# Fitting a minibinder to a Bacillaceae glutaredoxin family protein

The surface this binder covers is mostly helical, with neighbouring prolines, a phenylalanine and aliphatic side chains lying among polar and charged groups. It belongs to a glutaredoxin family protein from Bacillaceae, and the 66-residue minibinder meets it with two helices.

Target sequence: MKEQSIIVYSQPGCPPCSFVKELLSSQSLSFIEKDIKKDPAARKELIEKYKAMSTPVVLIGDQVLYSSDIGKLLEVIESSKKKDTY

Starting binder: SRHDLRQIARFLKRAIRSWTRMLRSLQARLAAAGGRSPRLKREIRDIKRFIRMLKMAHRMVMRKLN

Here is the predicted structure of the unmutated complex.
């Protein structure tokens, strides 16, 4: 199975962050969490590279999904569950 | 697939219920603070916006199931 890398920029006390992590787990999708309160480099990436003002930000494949993109996130998750394993 | 969409719809419905309970808890805490907590007011506003987004996502999924 070819696994698509997923990175979630999050922070404590962030309800949408909790939702995204729970959603990914419920779909058996592994991810790397970058906590912007504990990781200054992650915070810098979020602000400077991705121009984001809030968490969560989800990197999946070559797509960047912002907290307002729940609909798009659901589409990408559905597509990734149909991946070829060959 | 319709199975995957139904699974997602159930997840969204459970999440809406859970976060609505959190909203009620925050509102009670604000009332206990005499309505004088800018931090709680911001949290309540953010949670309300989040719940609205979950409800919109749930509607989108339900439309695809029709």
């Amino acid at each position: 199975m070819k696994e698509q890398s997923i990175i979630v920029y999050s922070q404590p006390g962030c309800p949408p962050c909790s939702f995204v992590k729970e959603l990914l787990s419920s779909q058996s999708l592994s991810f790397i969490e970058k906590d912007i309160k504990k990781d200054p480099a992650a915070r810098k990436e979020l602000i400077e590279k991705y121009k984001a003002m809030s968490t969560p930000v989800v990197l999946i494949g070559d797509q960047v999904l912002y907290s307002s993109d729940i609909g798009k996130l659901l589409e990408v998750i559905e597509s990734s569950k149909k991946k070829d394993t060959y | 697939s319709r199975h995957d969409l139904r699974q997602i719809a159930r997840f969204l419905k459970r999440a809406i219920r859970s976060w609505t309970r959190m909203l009620r808890s925050l509102q009670a805490r604000l009332a206990a603070a005499g309505g004088r907590s800018p931090r709680l007011k911001r949290e309540i506003r953010d949670i309300k916006r989040f719940i609205r987004m979950l409800k919109m996502a749930h509607r989108m999924v339900m439309r695809k199931l029709n």

All structures and binding outcomes here are computed, and none has been checked by experiment. Each round mutates the parent, meaning the best binder so far, and is judged against it.

## Round 1: p.Phe50Tyr and p.Ala57Met

What happens when helix 2 takes p.Phe50Tyr and p.Ala57Met?

Prediction: The variant ranks lower and is set aside. In the parent, Phe50 rests on target Pro15, Pro16 and Phe19, while Ala57 grazes target Ile70 and Leu74. With the added hydroxyl and bulk, the binder cannot be placed reliably, so the cause stays open.

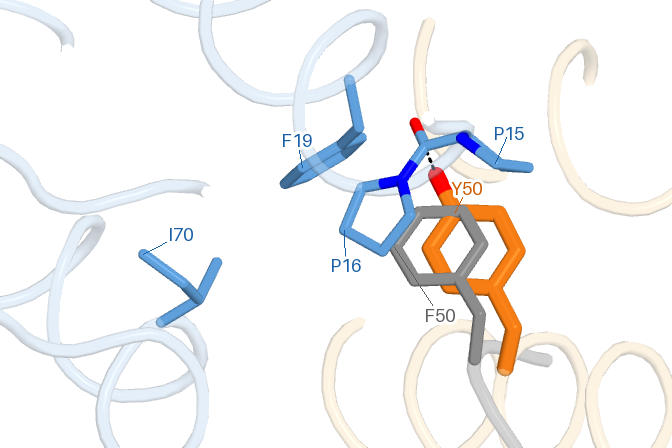
The p.Phe50Tyr site, with the old side chain gray, the new one orange, and target Pro15, Pro16, Phe19 and Ile70 blue. Dashes in these pictures mark polar contacts in a single prediction; the text counts only contacts that most of the models share.

## Round 2: p.Phe11Leu

How does helix 1 respond when p.Phe11Leu trades a ring for a branched chain?

Prediction: Computed binding goes up sharply, making this the parent. Leu11 keeps the ring's contacts with target Phe19, Glu22 and Leu23 but leaves Ser26. Binder Ile8, Phe50 and Met53 now reach target Leu23, Ile70 and Ser68, respectively, suggesting that the smaller residue lets both helices settle.

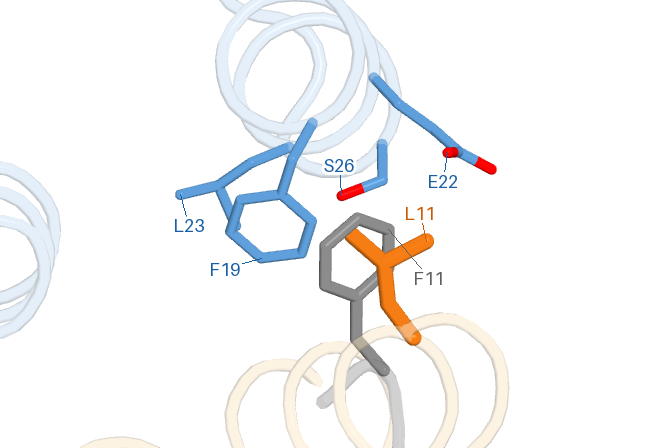
Binder p.Phe11Leu beside target Phe19, Glu22, Leu23 and Ser26.

## Round 3: p.Met53Gln

Does the added polarity of p.Met53Gln matter on helix 2?

Prediction: The ranking is essentially unchanged, and the parent stays. Met53 lies against target Ser68, whereas glutamine only brushes target Asp69 and Ile70. New packing of binder Leu54 and Ala57 against that isoleucine may compensate.

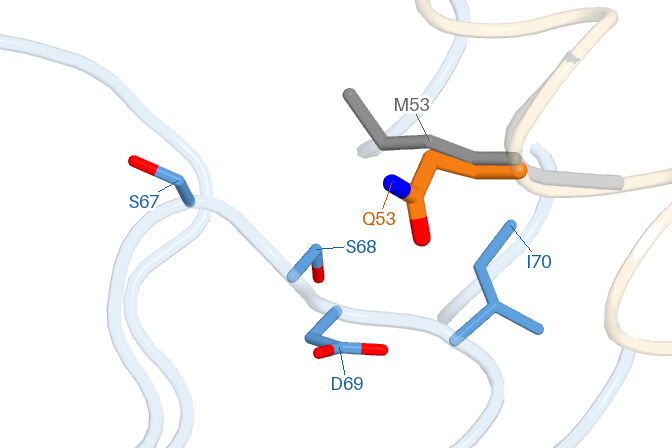
Binder p.Met53Gln with target Ser67, Ser68, Asp69 and Ile70.

## Round 4: p.Gln7Met, p.Leu11Phe and p.Leu54Ala

What follows from combining p.Gln7Met, p.Leu11Phe and p.Leu54Ala?

Prediction: By the model, this variant is far less likely to bind. The parent's Gln7 hydrogen-bonds to target Gln27 and the Ser26 backbone, while its Leu11 and Leu54 both touch target Phe19. No dependable arrangement emerges for the variant. Undoing round 2 probably contributes, though the other mutations may too.

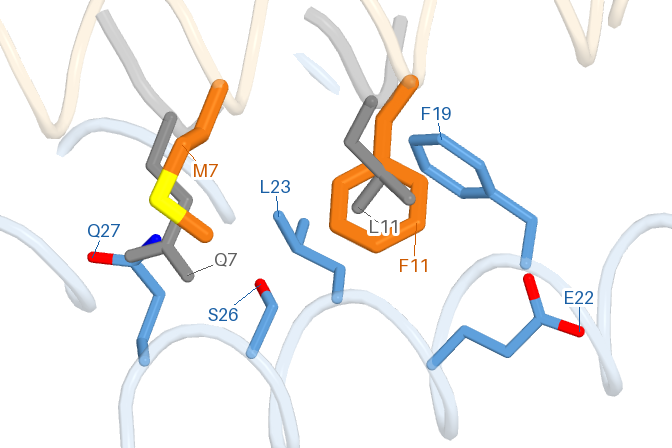
Binder p.Leu11Phe and p.Gln7Met near target Phe19, Glu22, Leu23, Ser26 and Gln27.

## Round 5: p.Asp4Leu, p.Ile8Thr and p.Phe50Ile

Where do p.Asp4Leu, p.Ile8Thr and p.Phe50Ile leave the design?

Prediction: It ranks far lower, with no trustworthy placement. Leucine cannot make Asp4's salt bridge to target Lys81, and threonine offers less nonpolar surface where Ile8 meets target Leu23, Gln27 and Leu74. The binder's Phe50 ring goes too, so no single loss can be blamed.

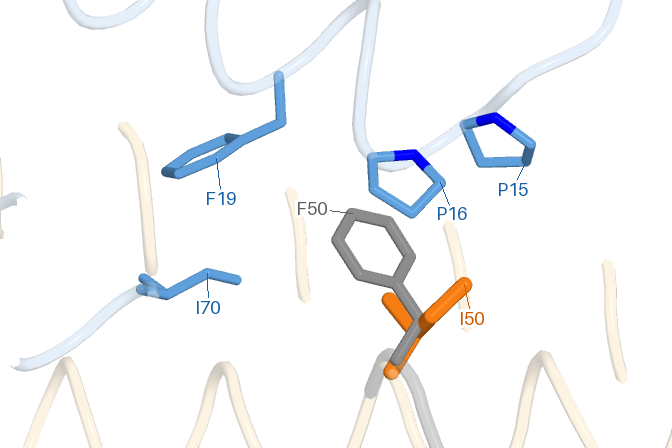
Binder p.Phe50Ile, overlaid on the parent's pose, with target Pro15, Pro16, Phe19 and Ile70.

## Round 6: p.Asp4Ser and p.Ile47Leu

What about p.Asp4Ser on helix 1 with p.Ile47Leu on helix 2?

Prediction: The modelled interface improves, and both mutations carry forward. Binder position 4 exchanges its salt bridge with target Lys81 for a hydrogen bond to target Gln27. Leu47, branching farther from the backbone, settles on target Pro15, where the parent's isoleucine has no stable contact. Either could supply the gain.

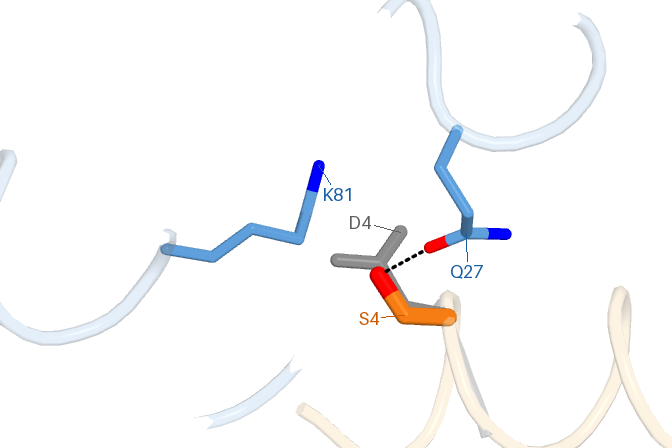
Binder p.Asp4Ser with target Gln27 and Lys81.

## Round 7: p.Ser4Glu, p.Trp19Tyr and p.Met53Gln

How do p.Ser4Glu, p.Trp19Tyr and p.Met53Gln fare together?

Prediction: Computed binding goes down. Glu4 bridges to target Lys81 instead of bonding to Gln27. Tyr19 stays on target Pro15 and adds a hydrogen bond to its backbone, while Gln53 still meets target Ser68. These polar bonds may not repay the loss of tryptophan's broad surface.

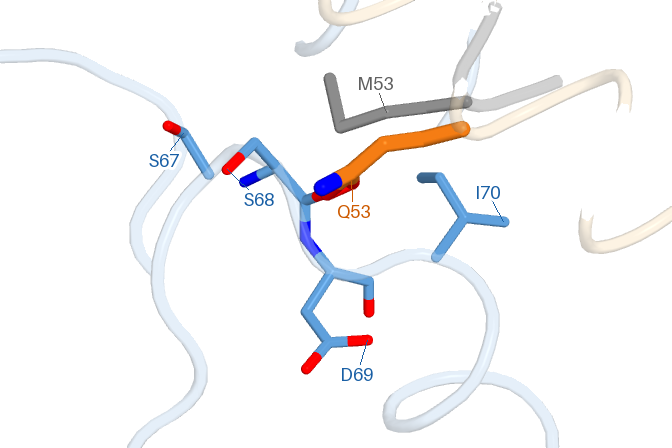
Binder p.Met53Gln beside target Ser67, Ser68, Asp69 and Ile70.

## Round 8: p.Ser4Tyr, p.Ser18Arg and p.Met53Gln

And if p.Met53Gln comes with p.Ser4Tyr and p.Ser18Arg instead?

Prediction: This variant ranks higher and becomes the parent. Where serine bonds to target Gln27, Tyr4 spreads across target Gln27, Ile77, Glu78 and Lys81 and hydrogen-bonds to the Leu74 backbone. Arg18 replaces an unengaged serine and forms a salt bridge with target Glu22. Gln53 keeps touching target Ser68 and is neutral alone in round 3, so the other two probably drive the gain.

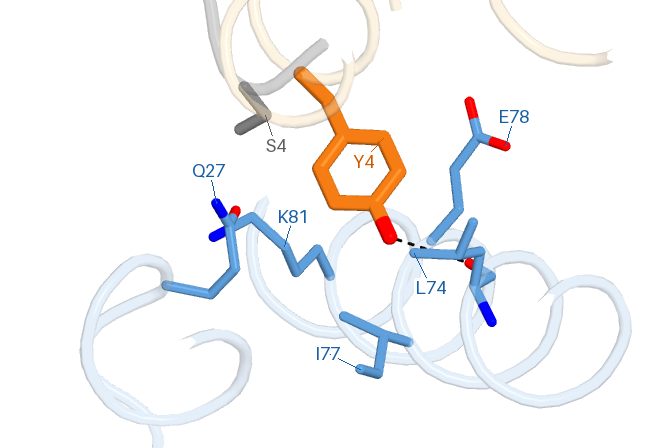
Binder p.Ser4Tyr among target Gln27, Leu74, Ile77, Glu78 and Lys81.

## Round 9: p.Leu54Ala and p.Lys64Met

What do p.Leu54Ala and p.Lys64Met do on helix 2?

Prediction: The modelled interface deteriorates badly. Leu54 spans target Phe19 and Ile70, but alanine scarcely reaches the latter, and binder Leu11 also loses target Phe19. Lys64 only skims target Glu75 and methionine finds no lasting partner, so the shortened leucine is the likelier cause.

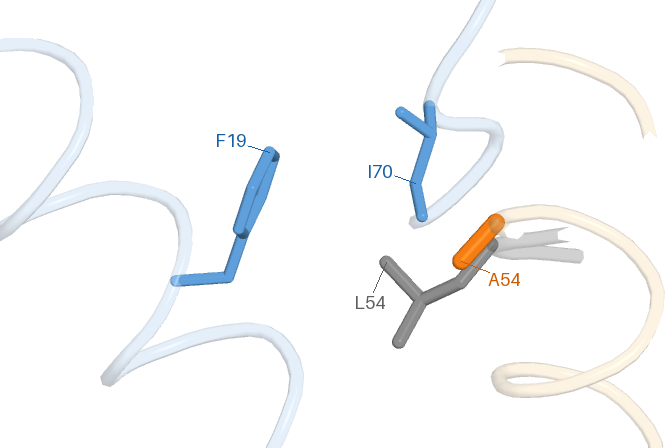
Binder p.Leu54Ala with target Phe19 and Ile70.

## Round 10: p.Ser1Glu and p.Tyr4Val

How does the binder's amino-terminal end take p.Ser1Glu and p.Tyr4Val?

Prediction: The pair has much lower predicted affinity. Ser1's backbone hydrogen bond with target Glu78 disappears, and tyrosine's broad packing shrinks to valine's glancing touch on target Gln27. A salt bridge gained between binder Lys64 and target Glu78 does not make up the difference.

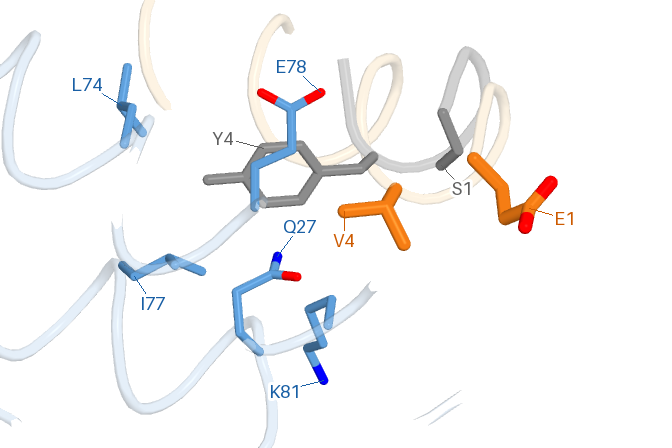
Binder p.Tyr4Val and p.Ser1Glu near target Gln27, Leu74, Ile77, Glu78 and Lys81.

## Round 11: p.Trp19Met

What changes when p.Trp19Met puts a flexible chain on helix 1?

Prediction: Binding becomes less likely, by the model. Methionine still touches target Pro15, joined by binder Met22, but binder Phe50 loses that proline and Gln7 loses its bond to target Gln27. The large indole may help seat both helices.

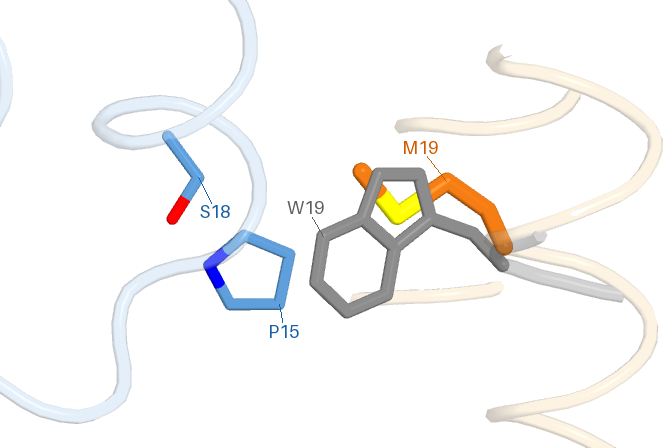
Binder p.Trp19Met beside target Pro15 and Ser18.

## Round 12: p.Leu12Tyr, p.Phe50Ile and p.Gln53Thr

Which way do p.Leu12Tyr, p.Phe50Ile and p.Gln53Thr move the design?

Prediction: Computed binding goes down steeply. The parent's Leu12 and Phe50 both lean on target Phe19, and its Gln53 on target Ser68. Reshaping them together may spoil the fit, but the variant's position is too uncertain to tell.

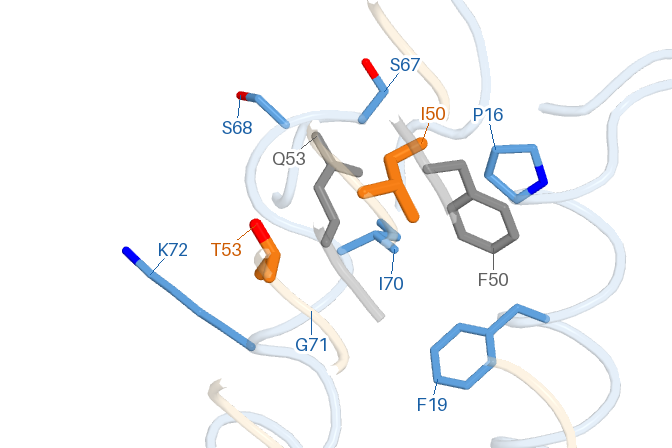
Binder p.Phe50Ile and p.Gln53Thr with target residues including Pro16, Phe19, Ser68 and Ile70.

## Round 13: p.Phe50Asn and p.Ala57Ile

What results when p.Phe50Asn and p.Ala57Ile redistribute bulk along helix 2?

Prediction: There is little change in predicted affinity, so the parent stays. Of Phe50's target partners, Pro15, Pro16, Phe19 and Ile70, asparagine keeps only Pro16. However, Ile57 extends from target Ile70 to Gly71, binder Trp19 gains target Pro16 and Phe19, and binder Gln53 bonds to the target's Ser67 backbone. These gains plausibly offset the missing ring.

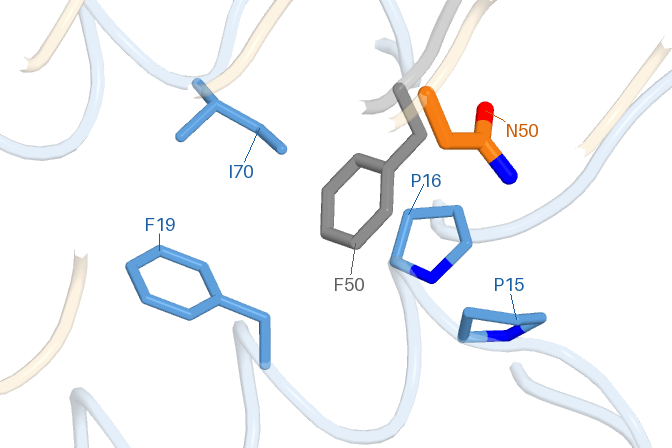
Binder p.Phe50Asn with target Pro15, Pro16, Phe19 and Ile70.

## Round 14: p.Phe50Tyr

What does the hydroxyl of p.Phe50Tyr do on its own?

Prediction: The variant ranks far lower. The ring keeps target Pro15, Pro16 and Ile70 but trades Phe19 for Ser68. Since polar asparagine is tolerated alongside p.Ala57Ile, the trouble may be fitting a hydroxyl at the tip of a long, rigid side chain.

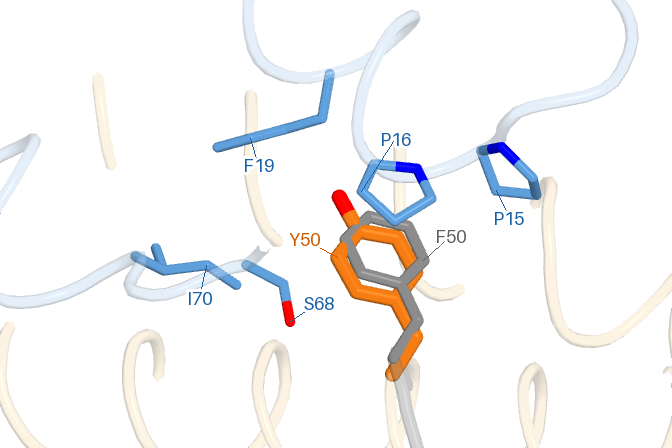
Binder p.Phe50Tyr among target Pro15, Pro16, Phe19, Ser68 and Ile70.

## Round 15: p.Leu11Tyr

How does p.Leu11Tyr compare with its parent?

Prediction: Its predicted affinity is far lower. Tyrosine retains leucine's partners and hydrogen-bonds to the backbone of target Phe19 and Leu23, while binder Gln7 loses its bond to target Gln27. Contacts alone hardly explain so large a drop, but together with round 2 it suggests that aromatic rings are too bulky here.

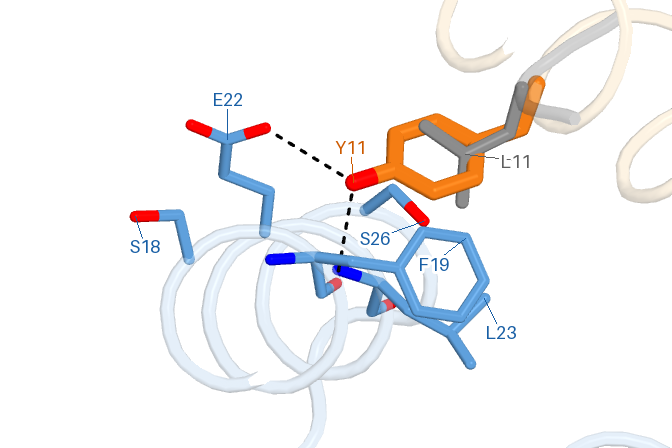
Binder p.Leu11Tyr beside target Ser18, Phe19, Glu22, Leu23 and Ser26.

## Round 16: p.Arg14Gln, p.Phe50Met and p.Leu54Pro

What should we expect from p.Arg14Gln, p.Phe50Met and p.Leu54Pro?

Prediction: The modelled interface deteriorates greatly. Binder positions 11, 50 and 54 all lose target Phe19, with Met50 holding only target Pro16 and Pro54 only target Ile70. Proline may also distort helix 2. Gln14 gives up merely a faint contact with target Glu22.

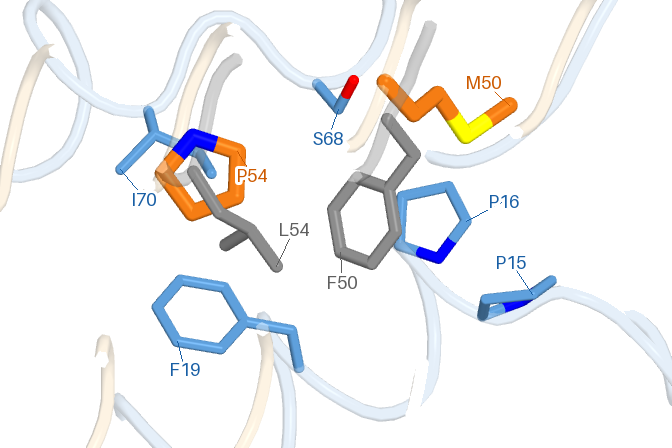
Binder p.Phe50Met and p.Leu54Pro with target Pro15, Pro16, Phe19, Ser68 and Ile70.

## Round 17: p.Tyr4Phe

What happens when p.Tyr4Phe removes a hydroxyl?

Prediction: Computed binding holds about level, and the parent is kept. Phenylalanine still covers target Gln27, Ile77 and Glu78, without the Lys81 contact or the bond to the Leu74 backbone. The ring therefore seems to do most of the work.

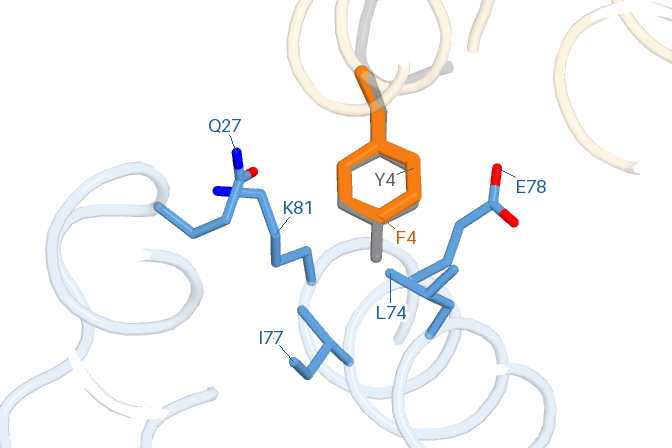
Binder p.Tyr4Phe among target Gln27, Leu74, Ile77, Glu78 and Lys81.

## Round 18: p.Arg18Glu and p.Arg49Pro

How does replacing two arginines, through p.Arg18Glu and p.Arg49Pro, play out?

Prediction: The design is less likely to bind, by the model. Glu18 puts a negative charge beside target Glu22, where arginine forms a salt bridge. Binder position 49 has no stable target contact either way, but proline could strain its helix, so repulsion may not be the whole cause.

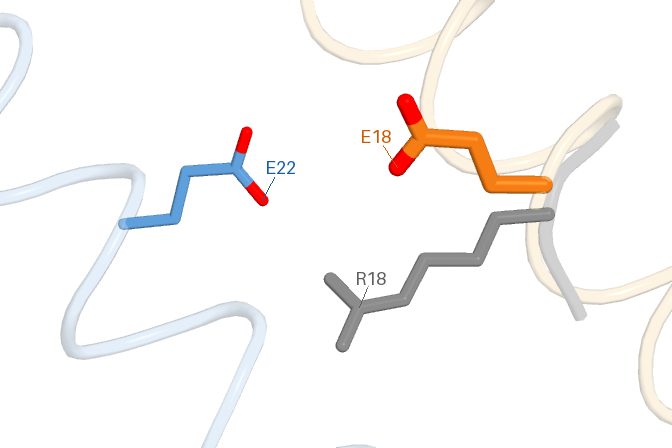
Binder p.Arg18Glu beside target Glu22.

## What this target wants from a binder

The best design comes from round 8 and ranks far higher than the start, with a confidently modelled interface. It carries p.Asp4Tyr, p.Phe11Leu, p.Ser18Arg, p.Ile47Leu and p.Met53Gln.

Final binder: SRHYLRQIARLLKRAIRRWTRMLRSLQARLAAAGGRSPRLKREIRDLKRFIRQLKMAHRMVMRKLN

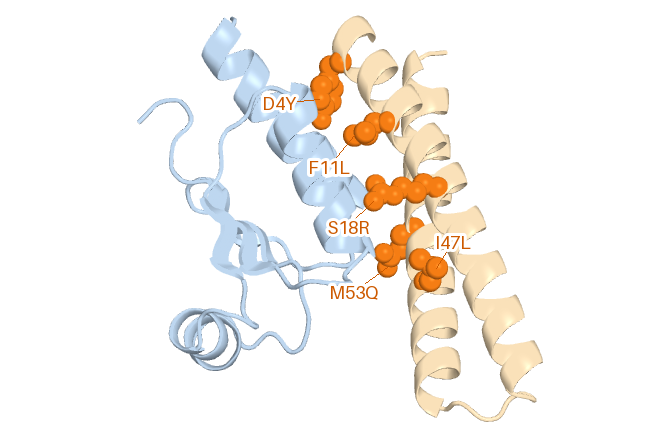
The final complex, with the target pale blue, the binder pale orange and side chains that differ from the start as orange spheres.

The predictions favor a nonpolar cluster around target Phe19, built from binder Leu11, Leu12, Ala15, Phe50 and Leu54, with binder Trp19 and Leu47 covering target Pro15. Farther out, they favor an aromatic ring at binder position 4 against target Gln27, Ile77 and Glu78, and probably a positive charge at position 18 facing target Glu22. Binder position 53 accepts methionine or glutamine.

On the binder, they argue against aromatic rings at 11, tyrosine at 50 and methionine at 19. Combined mutations also caution against shortening Leu54, placing valine at 4 or glutamate at 18, and putting proline in helix 2. Across these models, well-fitted packing appears to matter more than added hydrogen bonds.